# Mutating a nanobody against a putative pterin-4-alpha-carbinolamine dehydratase

The binder covers a mixed surface on this bacterial target: a strand and its adjoining loop, nearby helical faces, and an acidic C-terminal tail ending in valine. The binder is a 117-residue nanobody, numbered sequentially along its chain, as is the target.

Target sequence: MVGRRGQEGAMAADEDTIEPPHGWELTGDRLHRELEFADFTEAFAFMTRVAAEAERMDHHPDWSNSYNTVTIDLVSHDAGGLTSRDQALAEAINSLVDAPDDV

Starting nanobody: EVQLVESGGGLVQTGGSLRLSCTASGSILIFIALGWYRQVPGTQYELVAGIRIYSPLKYEDSVKGRFTISRDNAKNTLYLQMNSLKPEDTGMYYCAGRDAATNEKSWGQGTQVTVSS

Predicted starting complex, target first:
């Protein structure tokens, strides 16, 4: 019989060493981001693009929209916290929001 | 060819506000991206704020919370509301737009903003 030794944790994740993807805040047990758009049409178009990514990945955000603002929280409810799926979706969203060049 | 013309610059005290306008000679909707740049003479242009289709608004870090970019499509006008101005905001401000069809970048002639101590 092999017992797994509970090392006093794998060093409890030092908050300074947990790095959410750029543009995201680690808020409790989730990744959080607020985004502002030129108007409702652009905010909704953005949400439609995110929805396509979420469906492709079978991982969906907890989010809301108020006029030109979209608030996004990523968490894996079935795991009670963050998983690699949350990070993957955050990075997919980053690909949609980042302007790679100037105007 | 759509031309961009800036207005609204001037001299203002620290802590003051200015509103810049950029009026297009045609429909502003031909641009996939619109933005405000600034330059201190002898330096590179710096993107201050931008709007790009399907993307969130973009702001340079030092102006976040103080500047607001917006557009009025019916008036073919891009705005930059500048609040809580600081001397380091002094510079020539340019409106720019990137044509969605040709990918050409159009620049205005610039409007001077000077923030006094």
């Amino acid at each position: 019989m092999v017992g797994r030794r509970g090392q006093e944790g794998a060093m409890a994740a030092d908050e300074d060493t947990i790095e959410p993807p750029h543009g995201w805040e680690l808020t409790g047990d989730r990744l959080h981001r607020e985004l502002e758009f030129a108007d409702f049409t652009e905010a909704f178009a953005f949400m439609t693009r995110v929805a396509a990514e979420a469906e492709r990945m079978d991982h969906h955000p907890d989010w809301s929209n108020s006029y030109n603002t979209v608030t996004i929280d990523l968490v894996s409810h079935d795991a009670g916290g963050l998983t690699s799926r949350d990070q993957a979706l955050a990075e997919a969203i980053n690909s949609l929001v980042d302007a790679p060049d100037d105007v | 060819e759509v031309q961009l013309v800036e207005s609204g610059g001037g001299l203002v005290q620290t802590g003051g506000s200015l509103r810049l306008s950029c009026t297009a000679s045609g429909s502003i909707l031909i641009f996939i991206a619109l933005g405000w740049y600034r330059q201190v003479p002898g330096t590179q242009y710096e993107l201050v704020a931008g709007i790009r289709i399907y993307s969130p608004l973009k702001y340079e870090d030092s102006v976040k919370g103080r500047f607001t970019i917006s557009r009025d499509n019916a008036k073919n006008t891009l705005y930059l509301q500048m609040n809580s101005l600081k001397p380091e905001d002094t510079g020539m401000y340019y409106c720019a737009g990137r044509d969605a069809a040709t990918n050409e970048k159009s620049w205005g002639q610039g409007t001077q903003v000077t923030v006094s101590s």

Every structure here is predicted, and every verdict on binding is computed from those models rather than measured. Each variant is built on, and compared with, the best design so far, called the template.

## G50R and P56R

The G50R/P56R variant is set against the template, and its predicted binding is inferior. In the binder's CDR2, G50 has no lasting contact, while P56 rests against target L35, F37 and V97. That greasy patch seems a poor home for arginine, but the variant has no reliable pose, and either mutation could be responsible.

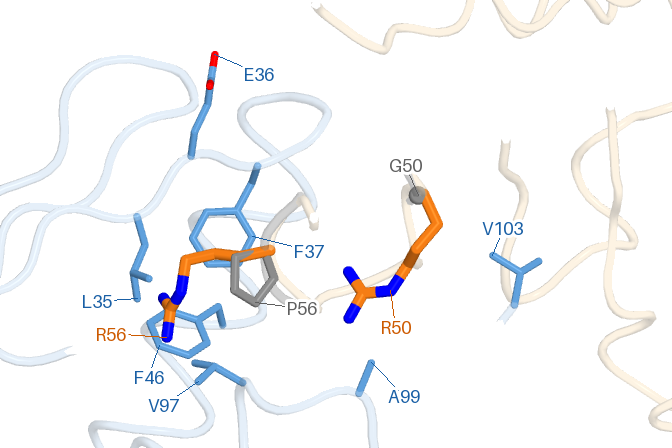
G50R and P56R laid onto the template's pose near target L35, F37 and V97, with old side chains gray, new ones orange and target residues blue. The close-ups each come from a single predicted structure, whose polar contacts are dashed; only those that persist from model to model count as bonds in the text.

## I53Y and P56I

The binder receives I53Y and P56I, and the computed outcome is a decline. Binder I53 only grazes target E42. Isoleucine keeps position 56 hydrophobic, yet no convincing complex emerges. The loop may need proline's rigid ring, or tyrosine may be too bulky at 53.

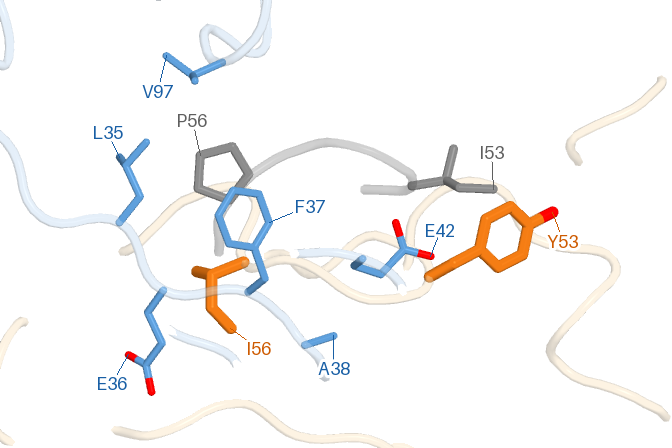
I53Y and P56I laid onto the template's pose near target F37, E42 and V97.

## S55N and R98S

With S55N and R98S, the target is expected to be held more weakly. Binder S55 just brushes target F37, whereas R98 in CDR3 forms a salt bridge with target D102 and both hydrogen-bonds to and packs against V103. Serine lacks that reach and charge, a plausible but unisolated reason why the pose becomes uncertain.

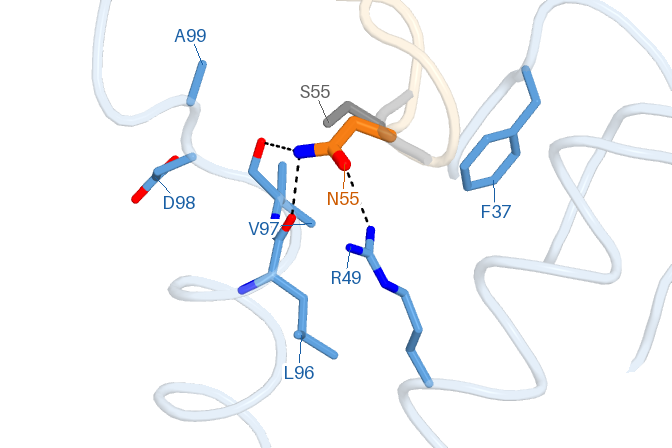
S55N near target F37, R49 and V97.

## I53P and Y54F

The I53P/Y54F variant is practically indistinguishable from the template in predicted binding. Binder position 53 stays peripheral. F54, like the tyrosine, lies against target A45 and hydrogen-bonds through its backbone to E42 and R49, so the hydroxyl appears dispensable here. Some hydrogen bonds to the target's tail disappear, while binder R52 gains one to the V97 backbone. The template is kept.

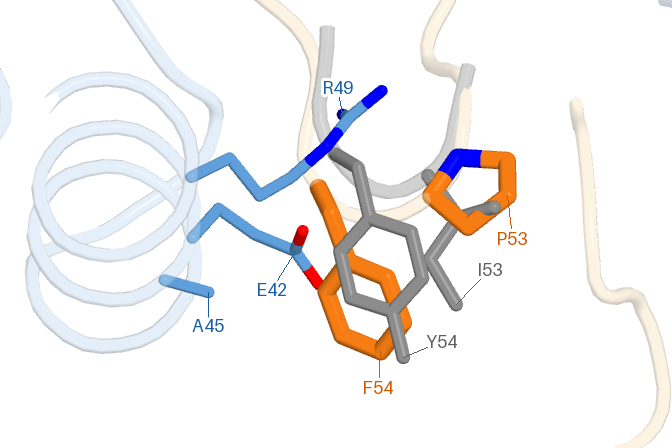
I53P and Y54F beside target E42, A45 and R49.

## L34I and L57F

L34I and L57F are introduced, and modelled binding declines. Binder L34 in CDR1 scarcely reaches target V103. L57 pairs backbone to backbone with target E36 and nestles against E36, F37 and A38. A rigid ring might disturb that fit, but no dependable pose is available to show it.

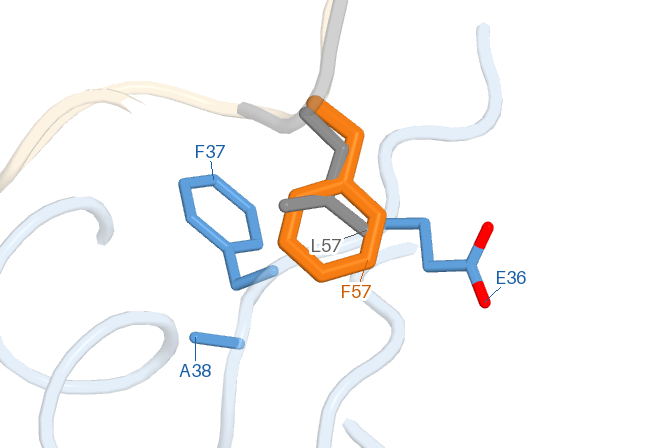
L57F beside target E36, F37 and A38.

## I51Y and L57H

Should I51Y and L57H be adopted, the predicted hold is weaker. Binder I51 and L57 both lean on target A38. Replacing these aliphatic side chains with more polar rings may upset their shared packing, although the resulting pose is too uncertain to read.

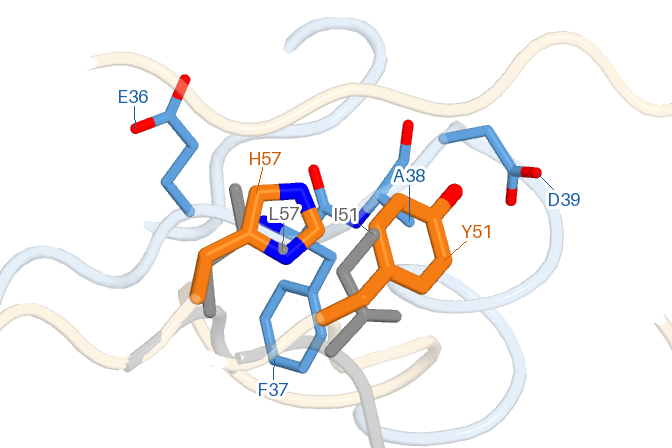
I51Y and L57H laid onto the template's pose near target E36, F37 and A38.

## R52I and K58R

Set against the template, the R52I/K58R variant shows superior predicted binding. Binder R52 hydrogen-bonded to the target's D102 backbone; I52 instead packs against D101 and V103. K58 hardly touched the tail, whereas R58 hydrogen-bonds to the target's V97 backbone. Binder R98 shifts its backbone contact from V103 to D102, and Y37 loses its bond to D102. The added packing and arginine's reach may both help. This variant becomes the template.

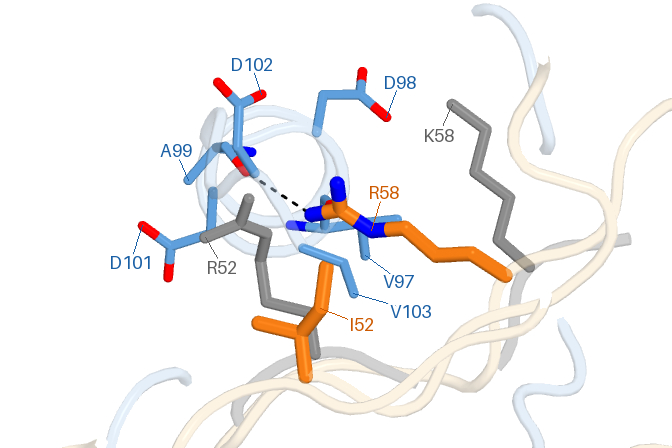
R52I and K58R near target V97, D101, D102 and V103.

## I52V and P56D

The binder takes I52V and P56D, and the computed result is a steep decline, with no trustworthy pose. Valine shortens the side chain resting on target D101 and V103. Aspartate brings a charge to the L35, F37 and V97 patch, where burial would be costly, making it the likelier culprit.

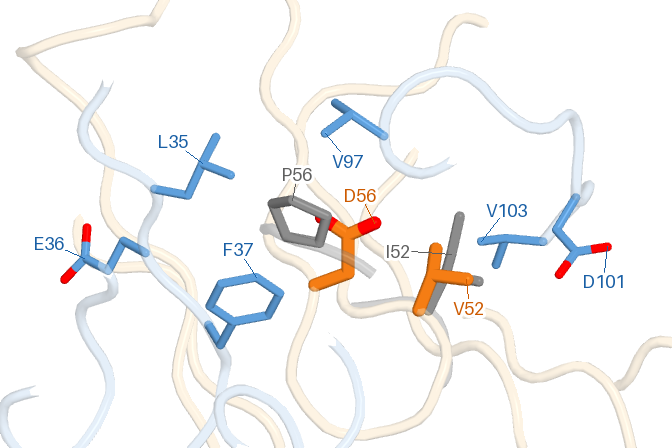
I52V and P56D laid onto the template's pose near target L35, F37, V97 and D101.

## L34E and L57Y

With L34E and L57Y, the target is predicted to be held about equally tightly, but the pose shifts. Binder position 34 still only skims target V103, and Y57 loses the leucine's contacts, including the pairing with E36. Binder I51 leaves A38, I52 leaves D101, and Y54 loses its bond to E42. Meanwhile, binder I30 settles on target F44 and A45, and I32 on A45, perhaps compensating. The template stays.

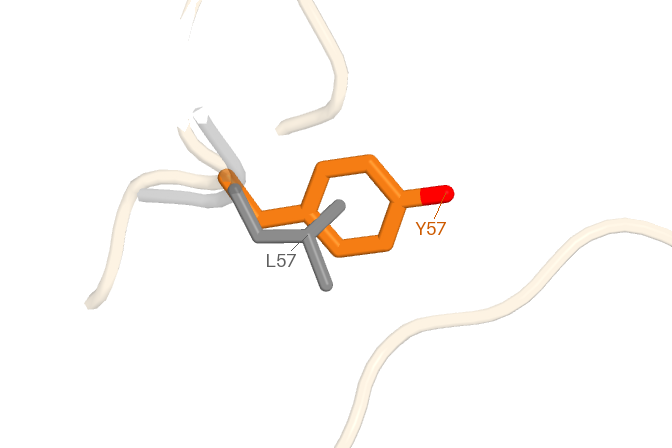
L57Y with the old binder laid onto the new pose, and no target residue close enough to draw.

## S55L and L57Y

The S55L/L57Y variant proves far inferior to the template in predicted binding and has no credible pose. Binder S55 lightly touches target F37 and E42, where leucine might crowd the loop. Because L57Y was tolerated alongside L34E, suspicion falls on S55L or the combination.

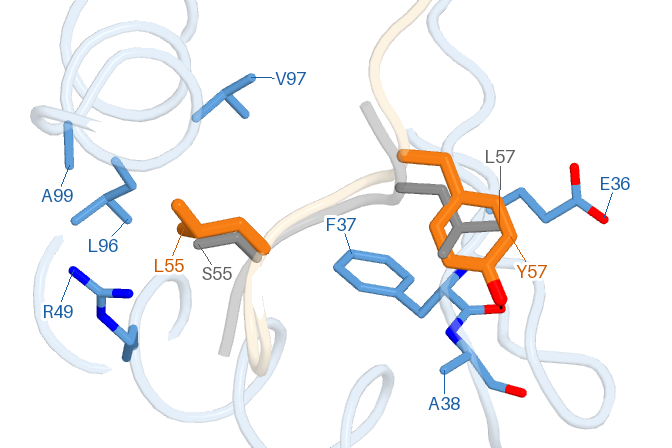
S55L and L57Y near target E36, F37, A38 and R49.

## I52F and Y54F

I52F and Y54F are made together, and modelled binding falls sharply, leaving the pose unresolved. Binder Y54 packs against target A45 and R49, and phenylalanine was accepted there on the earlier template. That points toward I52F, whose ring may not fit where isoleucine meets target D101 and V103.

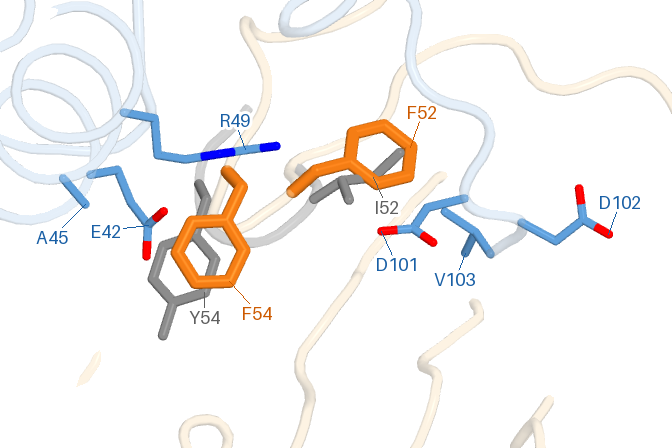
I52F and Y54F laid onto the template's pose near target A45, R49, D101 and V103.

## A33E and L57S

Should A33E and L57S be adopted, the expected hold is much weaker. Binder A33 contacts target V103, so glutamate would bring negative charge up to an acidic tail. Serine removes most of the side chain lying along target E36, F37 and A38. Either could explain why no reliable pose forms.

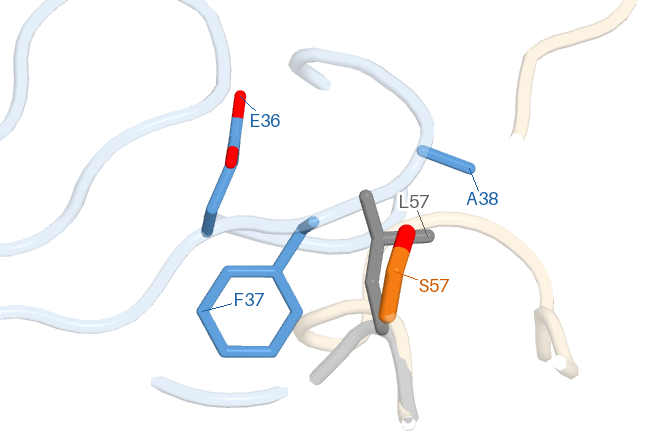
L57S laid onto the template's pose beside target E36, F37 and A38.

## I53S and K105R

The I53S/K105R variant is superior to the template in computed binding. Binder position 53 remains barely in touch with target E42. In CDR3, R105 keeps the lysine's packing and backbone hydrogen bond with target V103, and adds a salt bridge to D102 that K105 lacks in this template. Arginine's broad charged group probably helps, though S53 may contribute. Both mutations are carried forward.

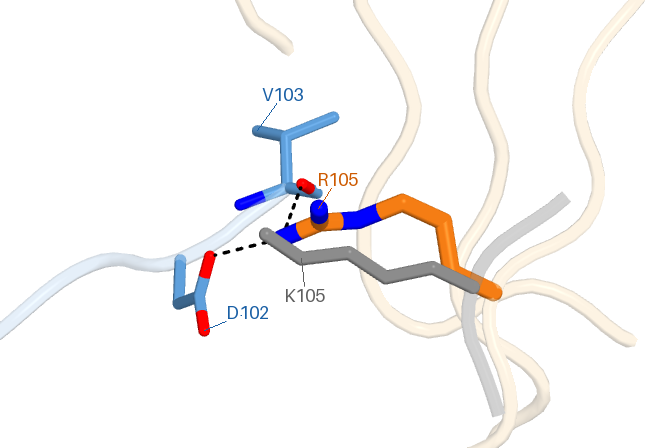
K105R beside target D102 and V103.

## L29D and I32S

The binder gains L29D and I32S, and the predicted outcome is an improvement. Neither CDR1 position makes a steady contact before or after, so the contacts do not explain the gain. Both mutations replace hydrophobic side chains with polar ones, and both enter the template.

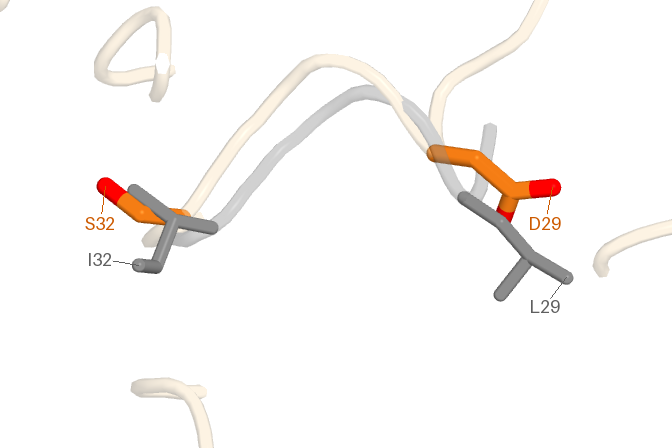
L29D and I32S, with no target residue close enough to draw.

## I52E and G97I

With I52E and G97I, the target is predicted to be held far more weakly. Binder E52 still packs against target D101, as isoleucine did, but now puts one negative charge beside another. That repulsion is the likely cause. Binder position 97 has no lasting target contact either way, although replacing its glycine could strain CDR3.

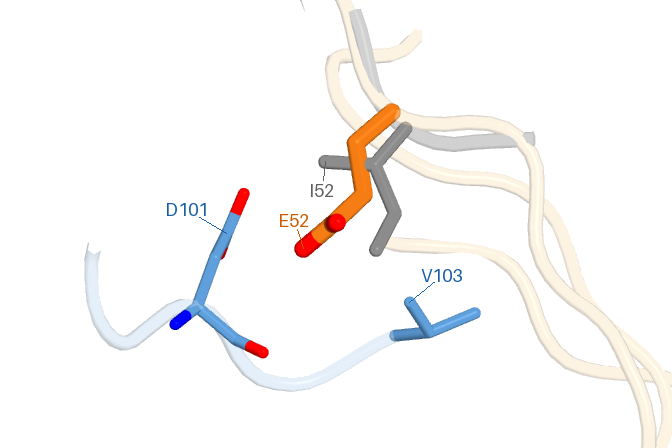
I52E beside target D101 and V103.

## Y54Q and S55R

Against the template, the Y54Q/S55R variant is far inferior in predicted binding and yields no dependable pose. Glutamine removes the binder's ring from target A45 and R49. Arginine replaces a small serine close to target F37 and the positively charged R49, risking crowding and repulsion. The two effects cannot be separated.

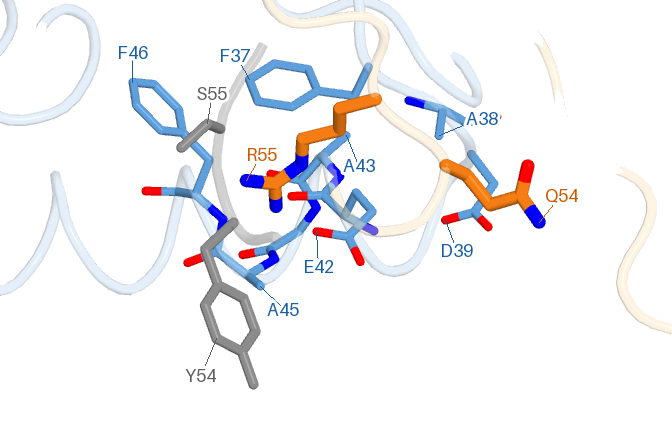
Y54Q and S55R laid onto the template's pose near target F37, E42 and A45.

## The resulting design

The best design carries L29D, I32S, R52I, I53S, K58R and K105R. Its predicted binding is far better than the starting nanobody's, with moderate confidence in the modelled interface.

Final sequence: EVQLVESGGGLVQTGGSLRLSCTASGSIDIFSALGWYRQVPGTQYELVAGIISYSPLRYEDSVKGRFTISRDNAKNTLYLQMNSLKPEDTGMYYCAGRDAATNERSWGQGTQVTVSS

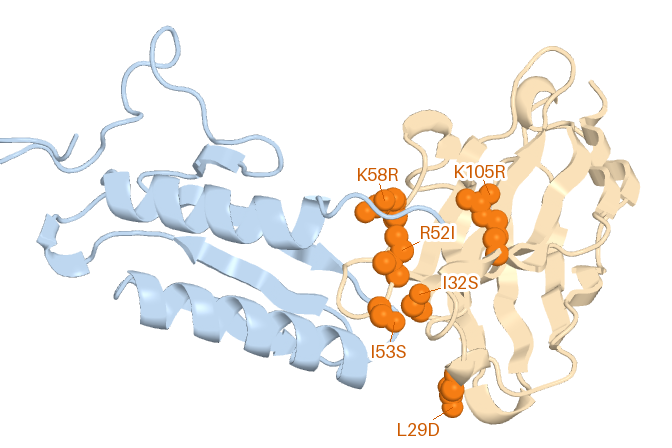
The final complex, with the target pale blue, the binder pale orange and side chains that differ from the start as orange spheres.

## What this target wants

On the target's folded surface, the predictions favor a closely fitted CDR2. Binder P56 sits on the hydrophobic L35, F37, F46 and V97 patch, L57 pairs with E36, and I51 covers A38. An aromatic ring at binder position 54 lies against target A45 and R49, with a small serine next to it at 55.

Around the target's acidic residues, they favor arginine: binder R98 and R105 at D102, R58 at the D101 backbone, and framework R71 at D39 and E42. Binder I52 packs against D101, while A33, Y37 and L47 surround the terminal V103. Polar residues suit the binder's peripheral positions 29, 32 and 53.

With the caveat that every mutation was tested in a pair, the predictions discourage replacing P56, enlarging S55, removing R98, and placing a bulky ring at 52 or an acid at 33 or 52. Replacing L57 also fared poorly, except when the pose shifted, and even then it brought no predicted gain.